# Mutating a minibinder against an Eggerthella sinensis protein

The target was the dinitrogenase iron-molybdenum cofactor biosynthesis protein from Eggerthella sinensis, or possibly one domain of it: MRIAVASEGLDVSPYFRHCASFTCYKIECGIIVECQNMPNPHQTPARLAAVLRELDVNTLITGTIERDTVDALRAADIDVVANQKGSARAAAEAHLAHTLIGSDEWHSDEEGRNAVEA

The starting design was a 73-residue minibinder: PSEEEIFEELVEQMYEELGDKLSLKEIKKYVKEFMKGFKETFGPFDSEASIKKLRKNFKALLKFLKLIFSDNN

Here is the predicted structure of the unmutated complex.
């Protein structure tokens, strides 16, 4: 499985649409075993979602994200964790930790609100 | 091989696969960002084992970019 982070350098991008790159972490047994920083291709949300799905990405972590984009990602069975900030790696690791504590809630939000399951 | 030699290798590989879709300037930027992210995640790539891991990770990056820039028709 993979977690993608909309990134600005090594940090979570504050804006999904204008992120410089997507940092993809491959997870095996709860451990990051691959990392690719892939440039933002500036594709439509639906096309990006399809590509991410083909790469076995099941979660996208980002800052602010538009509703239409969230809808496209969820239609492809990609979870959206919005309104994150700080280190991209730390955000991915925090999400992995939270999946064990009850992560059944919907995480996407147009207005920067986020469902937090601490 | 030195970090500069690895950089040039990766740039050449991406140019071969995506040179008709991306400028050389864009390719160099993407390779530089890839190598920076790799070092942050896994540390320096100054051993044979770490360089092999870097190349494997780069092949995955190329697969992603080829999917994005391929025609869907």

The site ran along a target strand from E34 to P39, through a loop bearing P41 and Q43, and onto a helix presenting R47, V51 and L55. The binder faced it with helices 2 and 3. All structures and outcomes here were computed, and none was verified by experiment. Each trial mutated the best design so far, the incumbent, and was compared with it.

## Trial 1: N57D

Binder N57, in helix 3, touched target E34 and hydrogen-bonded to Q36 and the C35 backbone. With N57D present, the binder's predicted hold stayed about the same, and the incumbent remained.

Aspartate only grazed target C35 and Q36, but the pose shifted and binder K53 picked up a bond to the C35 backbone, which may have compensated.

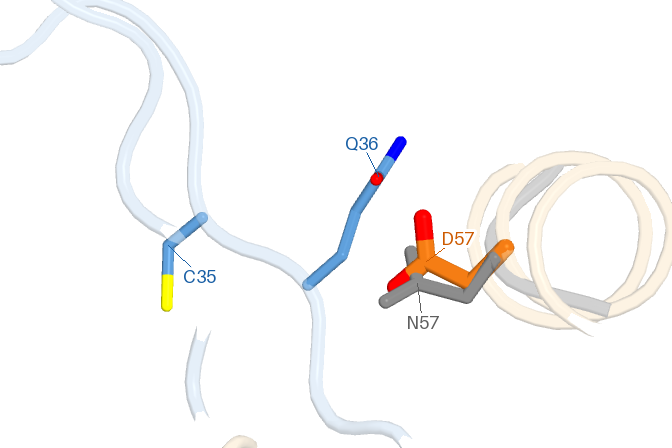
N57D near target C35 and Q36 (blue), with the old binder laid onto the new pose, the old side chain gray and the new one orange. The close-ups each come from a single predicted structure, whose polar contacts are dashed; the text counts only contacts that most of the models share.

## Trial 2: K53Y and I68M

In helix 3, K53 grazed target V33, while I68 touched target P41 and V51 and made a backbone hydrogen bond with R47. The variant's predicted affinity was roughly maintained, and neither mutation was kept.

Tyrosine bonded to the target's C35 backbone, and methionine extended its packing to Q43, R47 and L48. However, the pose shifted and binder T41 and F42 lost contacts, perhaps cancelling those gains.

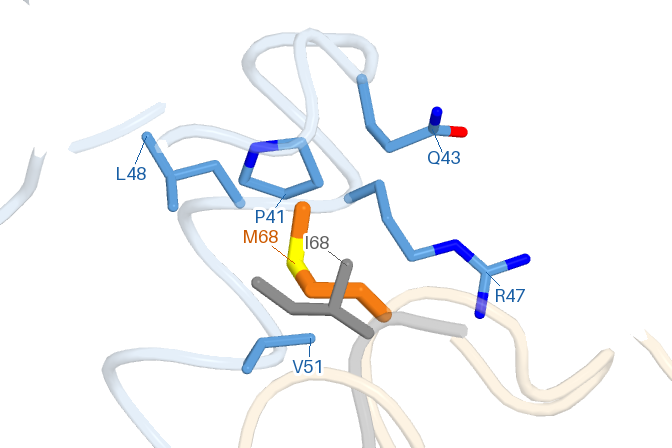
I68M among target P41, Q43, R47, L48 and V51.

## Trial 3: E33R and F64M

E33, in helix 2, brushed target S21 and N37. F64, in helix 3, sat against the target's hydrophobic M38, V51, L52 and L55. Against the incumbent, E33R with F64M lost on predicted binding and was dropped.

No reliable pose emerged. Losing the aromatic ring was a plausible cause, but the mutations were not tested separately.

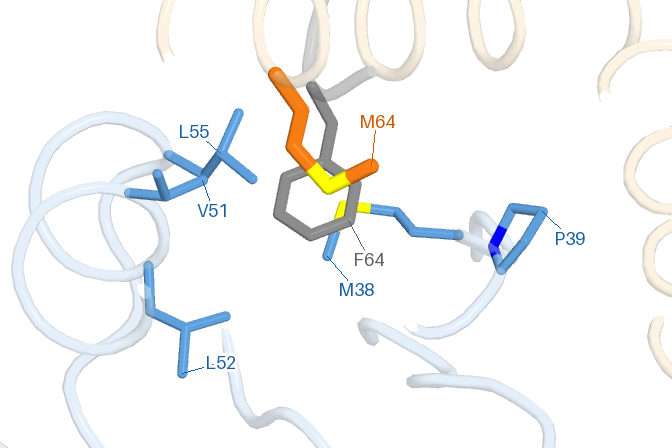
F64M near target M38, V51, L52 and L55.

## Trial 4: Y30S

Y30, in helix 2, rested on target P39. Judged against the incumbent, Y30S conferred no clear change in modelled binding and was not adopted.

Serine still touched the proline, suggesting that this contact did not require a large ring.

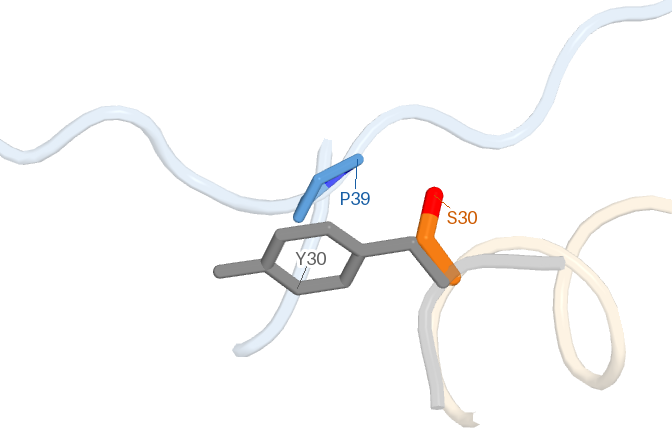
Y30S beside target P39.

## Trial 5: F64Q

F64Q replaced the binder ring facing target M38, V51, L52 and L55 with an amide. Predicted engagement of the target waned, so phenylalanine stayed.

The binder could not be placed with confidence. A polar amide probably suited this patch poorly, since burying it would cost hydrogen bonds to water that these side chains could not replace.

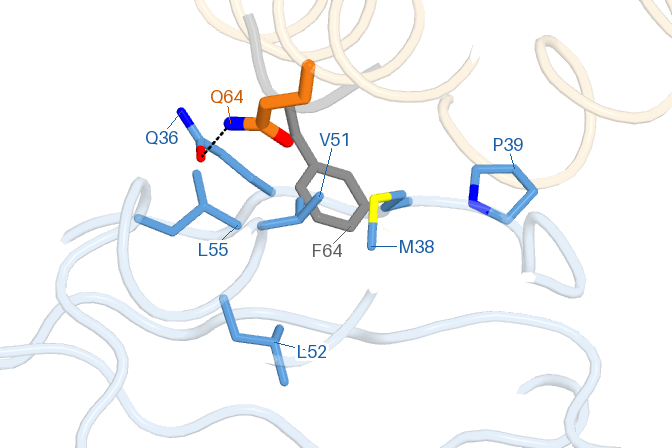
F64Q near target Q36, M38, V51, L52 and L55.

## Trial 6: K53R and F64E

Binder K53 lay just within reach of target V33, and binder F64 covered the hydrophobic patch. With K53R and F64E present, the computed hold loosened, and both were discarded.

The pose was again uncertain. K53R preserved a charge, whereas F64E introduced one against nonpolar residues, making it the likelier, though unproven, cause.

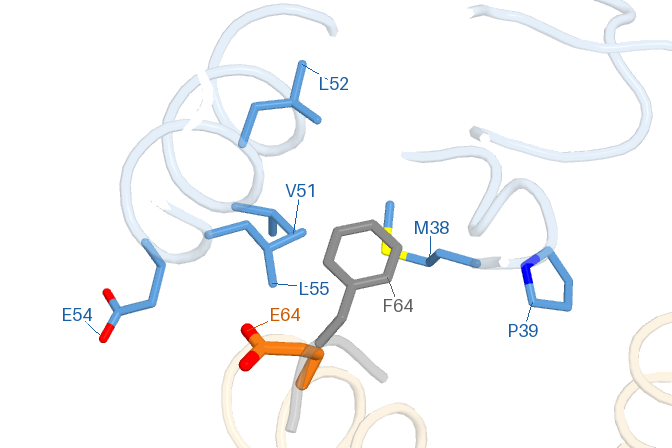
F64E near target M38, V51, E54 and L55.

## Trial 7: Y30F and T41Q

In helix 2, Y30 touched target P39, while T41 touched target C35 and made a backbone hydrogen bond with R89. The variant's predicted affinity increased, and it became the incumbent.

Phenylalanine reached target P41 as well as P39, while glutamine kept C35 but lost R89. In the shifted pose, binder K56 formed a salt bridge with target E34. That bridge had also appeared in trial 2 without a net gain, so it was probably not the whole explanation. Neither mutation could be credited alone.

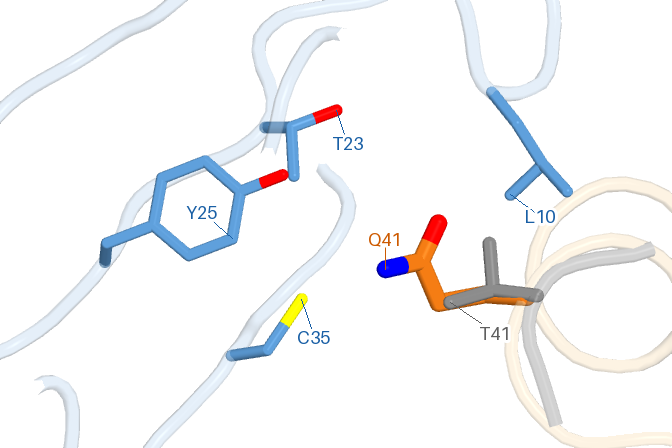
T41Q near target L10, T23, Y25 and C35, with the old binder laid onto the new pose.

## Trial 8: Q41W and N72Y

Binder Q41 leaned on target C35, while N72, in the binder's tail, had no stable partner. Against the incumbent, Q41W with N72Y was predicted to lose on binding and was set aside.

Tryptophan spread across target L10, T23, Y25, C35 and N37, and tyrosine found no steady contact. Elsewhere, binder I68 lost target L48. The bulky indole may have disturbed how the binder sat, though the contacts gave no clear explanation.

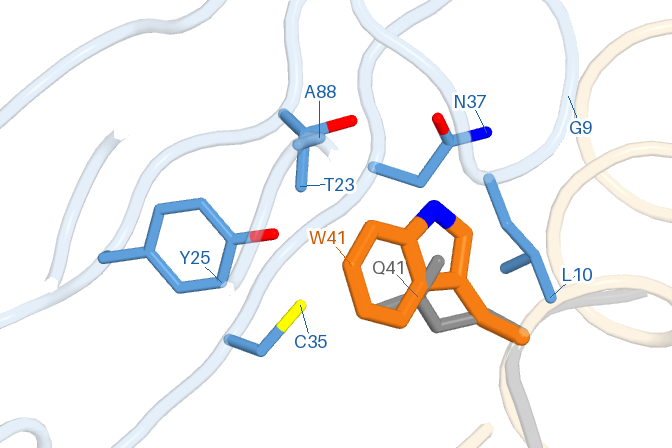
Q41W among target L10, T23, Y25, C35 and N37.

## Trial 9: A60F

A60, in helix 3, touched target Q36. Judged against the incumbent, A60F conferred improved binding in the model and was carried forward.

The ring kept target Q36 and added R2, C24, M38 and L55. It likely filled space that alanine's methyl group had left open, extending the hydrophobic cluster around binder F64, one helical turn away.

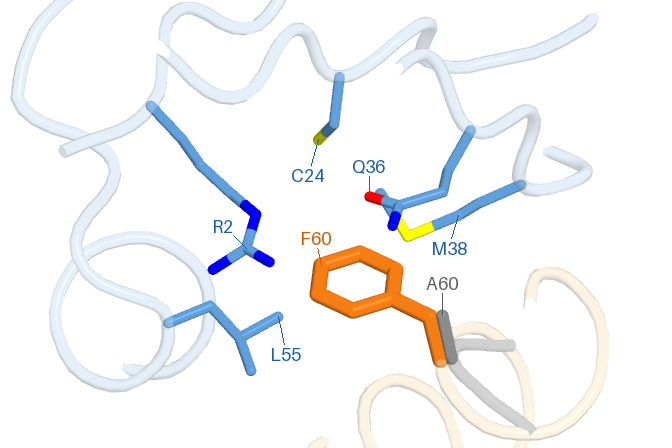
A60F among target R2, C24, Q36, M38 and L55.

## Trial 10: E40L and I68M

E40, in helix 2, skimmed target G9 and L10. Binder I68 by now touched target P41, Q43, L48 and V51, alongside its backbone bond with R47. Predicted engagement intensified, and both mutations joined the incumbent.

Leucine settled onto the target's G9 and L10, methionine packed against R47, and binder L65 and F69 gained contact with target P41. A nonpolar side chain plausibly suited the L10 loop better than glutamate. I68M had tied in a different combination, so its share remained unclear.

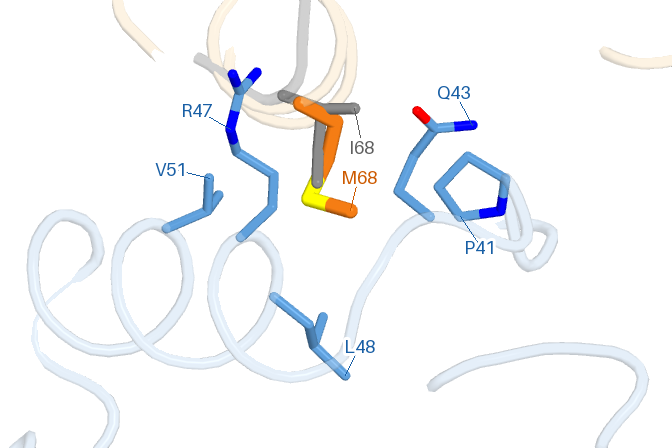
I68M beside target P41, Q43, R47, L48 and V51.

## Trial 11: K56E and L65T

In helix 3, K56 formed the salt bridge with target E34, and L65 touched target P41. With K56E and L65T present, the predicted hold loosened sharply, and the incumbent stood.

Neither new residue made steady contact, and hydrogen bonds from binder N57 and L67 to the target disappeared. Repulsion between glutamates and lost packing on the proline could both have contributed.

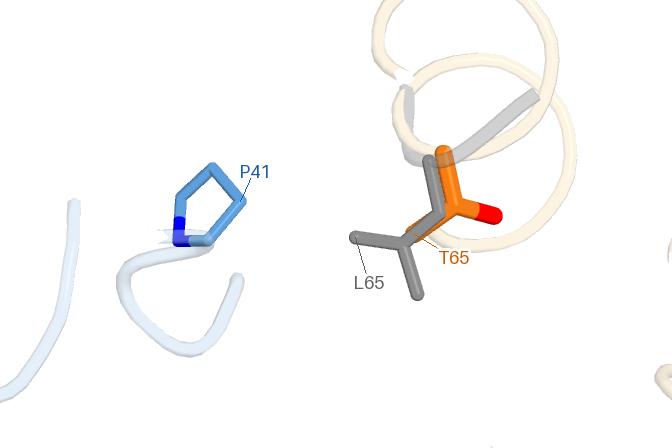
L65T near target P41.

## Trial 12: G37L

Binder G37, in helix 2, scarcely reached target N37. The G37L variant's computed affinity increased, making it the incumbent.

Leucine lay against target N37 and P39, and binder Q41 gained a hydrogen bond to that asparagine. The added side chain probably filled a gap, and replacing flexible glycine may also have steadied the helix.

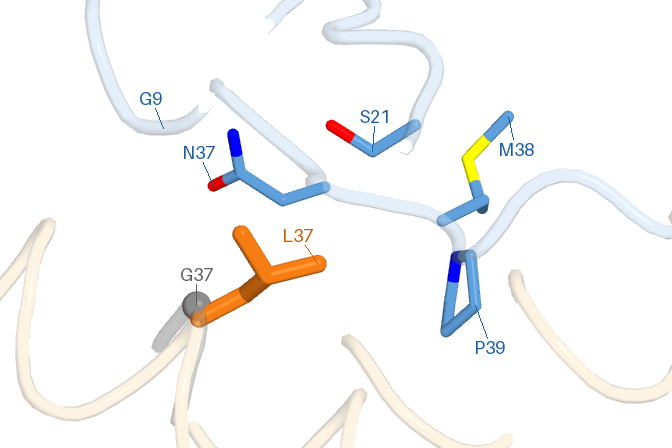
G37L near target S21, N37, M38 and P39.

## Trial 13: F64L

Binder F64 now nestled among target M38, P41, L48, V51 and L55. Against the incumbent, F64L lost heavily on predicted binding and was rejected.

Leucine retained only target M38 and L55, and binder L65 and F69 slipped off target P41. Together with the other substitutions here, this suggested that hydrophobicity was not enough without the ring's size and shape.

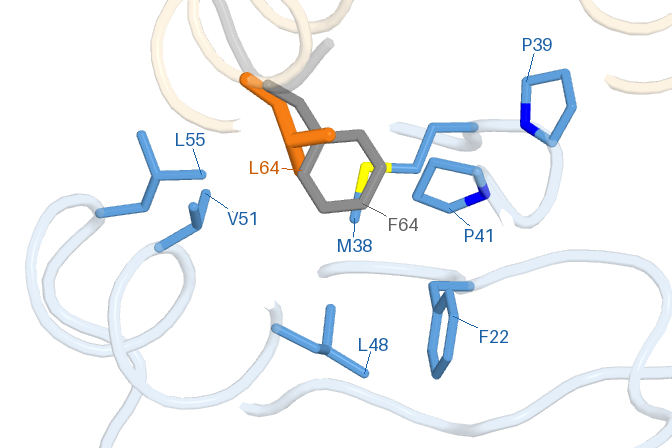
F64L among target M38, P41, L48, V51 and L55.

## Trial 14: E12S

E12, in helix 1, had no lasting contact with the target. Judged against the incumbent, E12S conferred essentially no change in expected binding and was not kept.

Serine found no partner either, consistent with a position away from the interface.

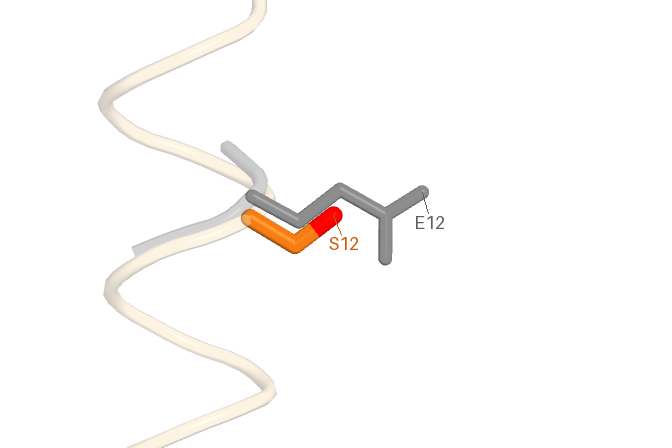
E12S, with no target residue close enough to draw.

## Trial 15: L67F and F69N

Near the end of helix 3, L67 touched target V51, E54 and L55, and F69 covered target P41 and Q43. Modelled engagement waned steeply, and both mutations were dropped.

Binder F67 kept the same partners, whereas N69 only grazed target Q43. Uncovering the proline was a plausible cause, although crowding at binder position 67 could not be excluded.

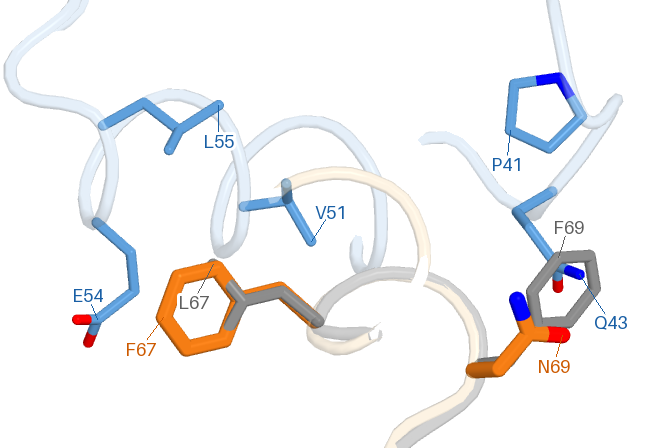
L67F and F69N near target P41, Q43, V51, E54 and L55.

## Trial 16: L61F and S70A

L61, in helix 3, lay on target M38 and P39, while S70, in the binder's tail, made a backbone hydrogen bond with target R47. With L61F and S70A present, the predicted hold was about unchanged, so the incumbent stayed.

Both positions kept their contacts, and a new bond from binder N72 to target R47 brought no evident benefit. Position 61 apparently accepted either hydrophobic residue, and the backbone bond did not need serine's hydroxyl.

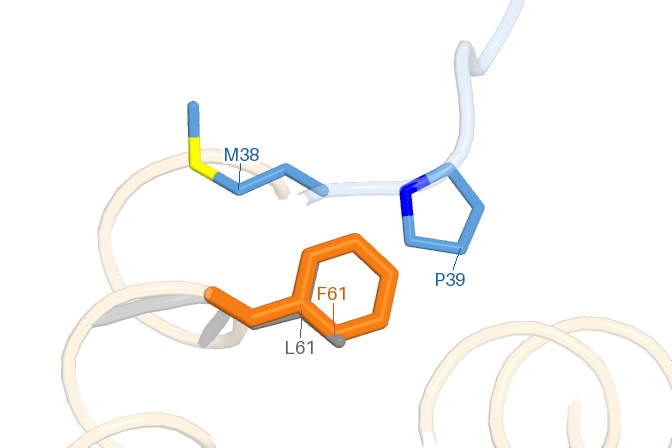
L61F beside target M38 and P39.

## The final design

The best design carried Y30F, G37L, E40L, T41Q, A60F and I68M. It was predicted to bind far better than the start, with a confidently modelled interface.

Its sequence was: PSEEEIFEELVEQMYEELGDKLSLKEIKKFVKEFMKLFKLQFGPFDSEASIKKLRKNFKFLLKFLKLMFSDNN

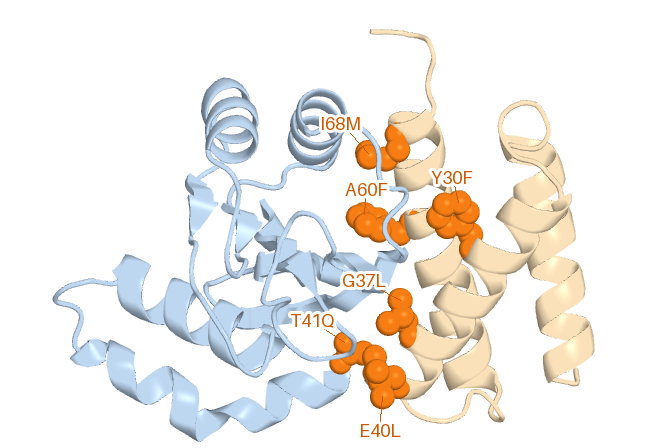
The final complex, with the target pale blue, the binder pale orange and side chains that differ from the start as orange spheres.

## What this target wants

The predictions favored a broad hydrophobic face on binder helix 3. Phenylalanines at 60 and 64 covered the patch around target M38 and L55, with leucine or phenylalanine alongside at binder position 61. Binder L65, M68 and F69 gathered around target P41, while binder L67 lay on the target helix.

On helix 2, they favored leucine at 37 against the target strand and, as parts of paired mutations, phenylalanine at 30, leucine at 40 and glutamine at 41. The preferred design also had polar links from binder K56 to target E34, binder N57 to the target C35 backbone, and binder S70 to target R47.

The predictions argued most consistently against replacing binder F64, even with leucine. They also disfavored the pairs K56E with L65T, L67F with F69N, and Q41W with N72Y. Added bulk helped most clearly where a tiny residue, such as binder G37 or A60, already faced the target.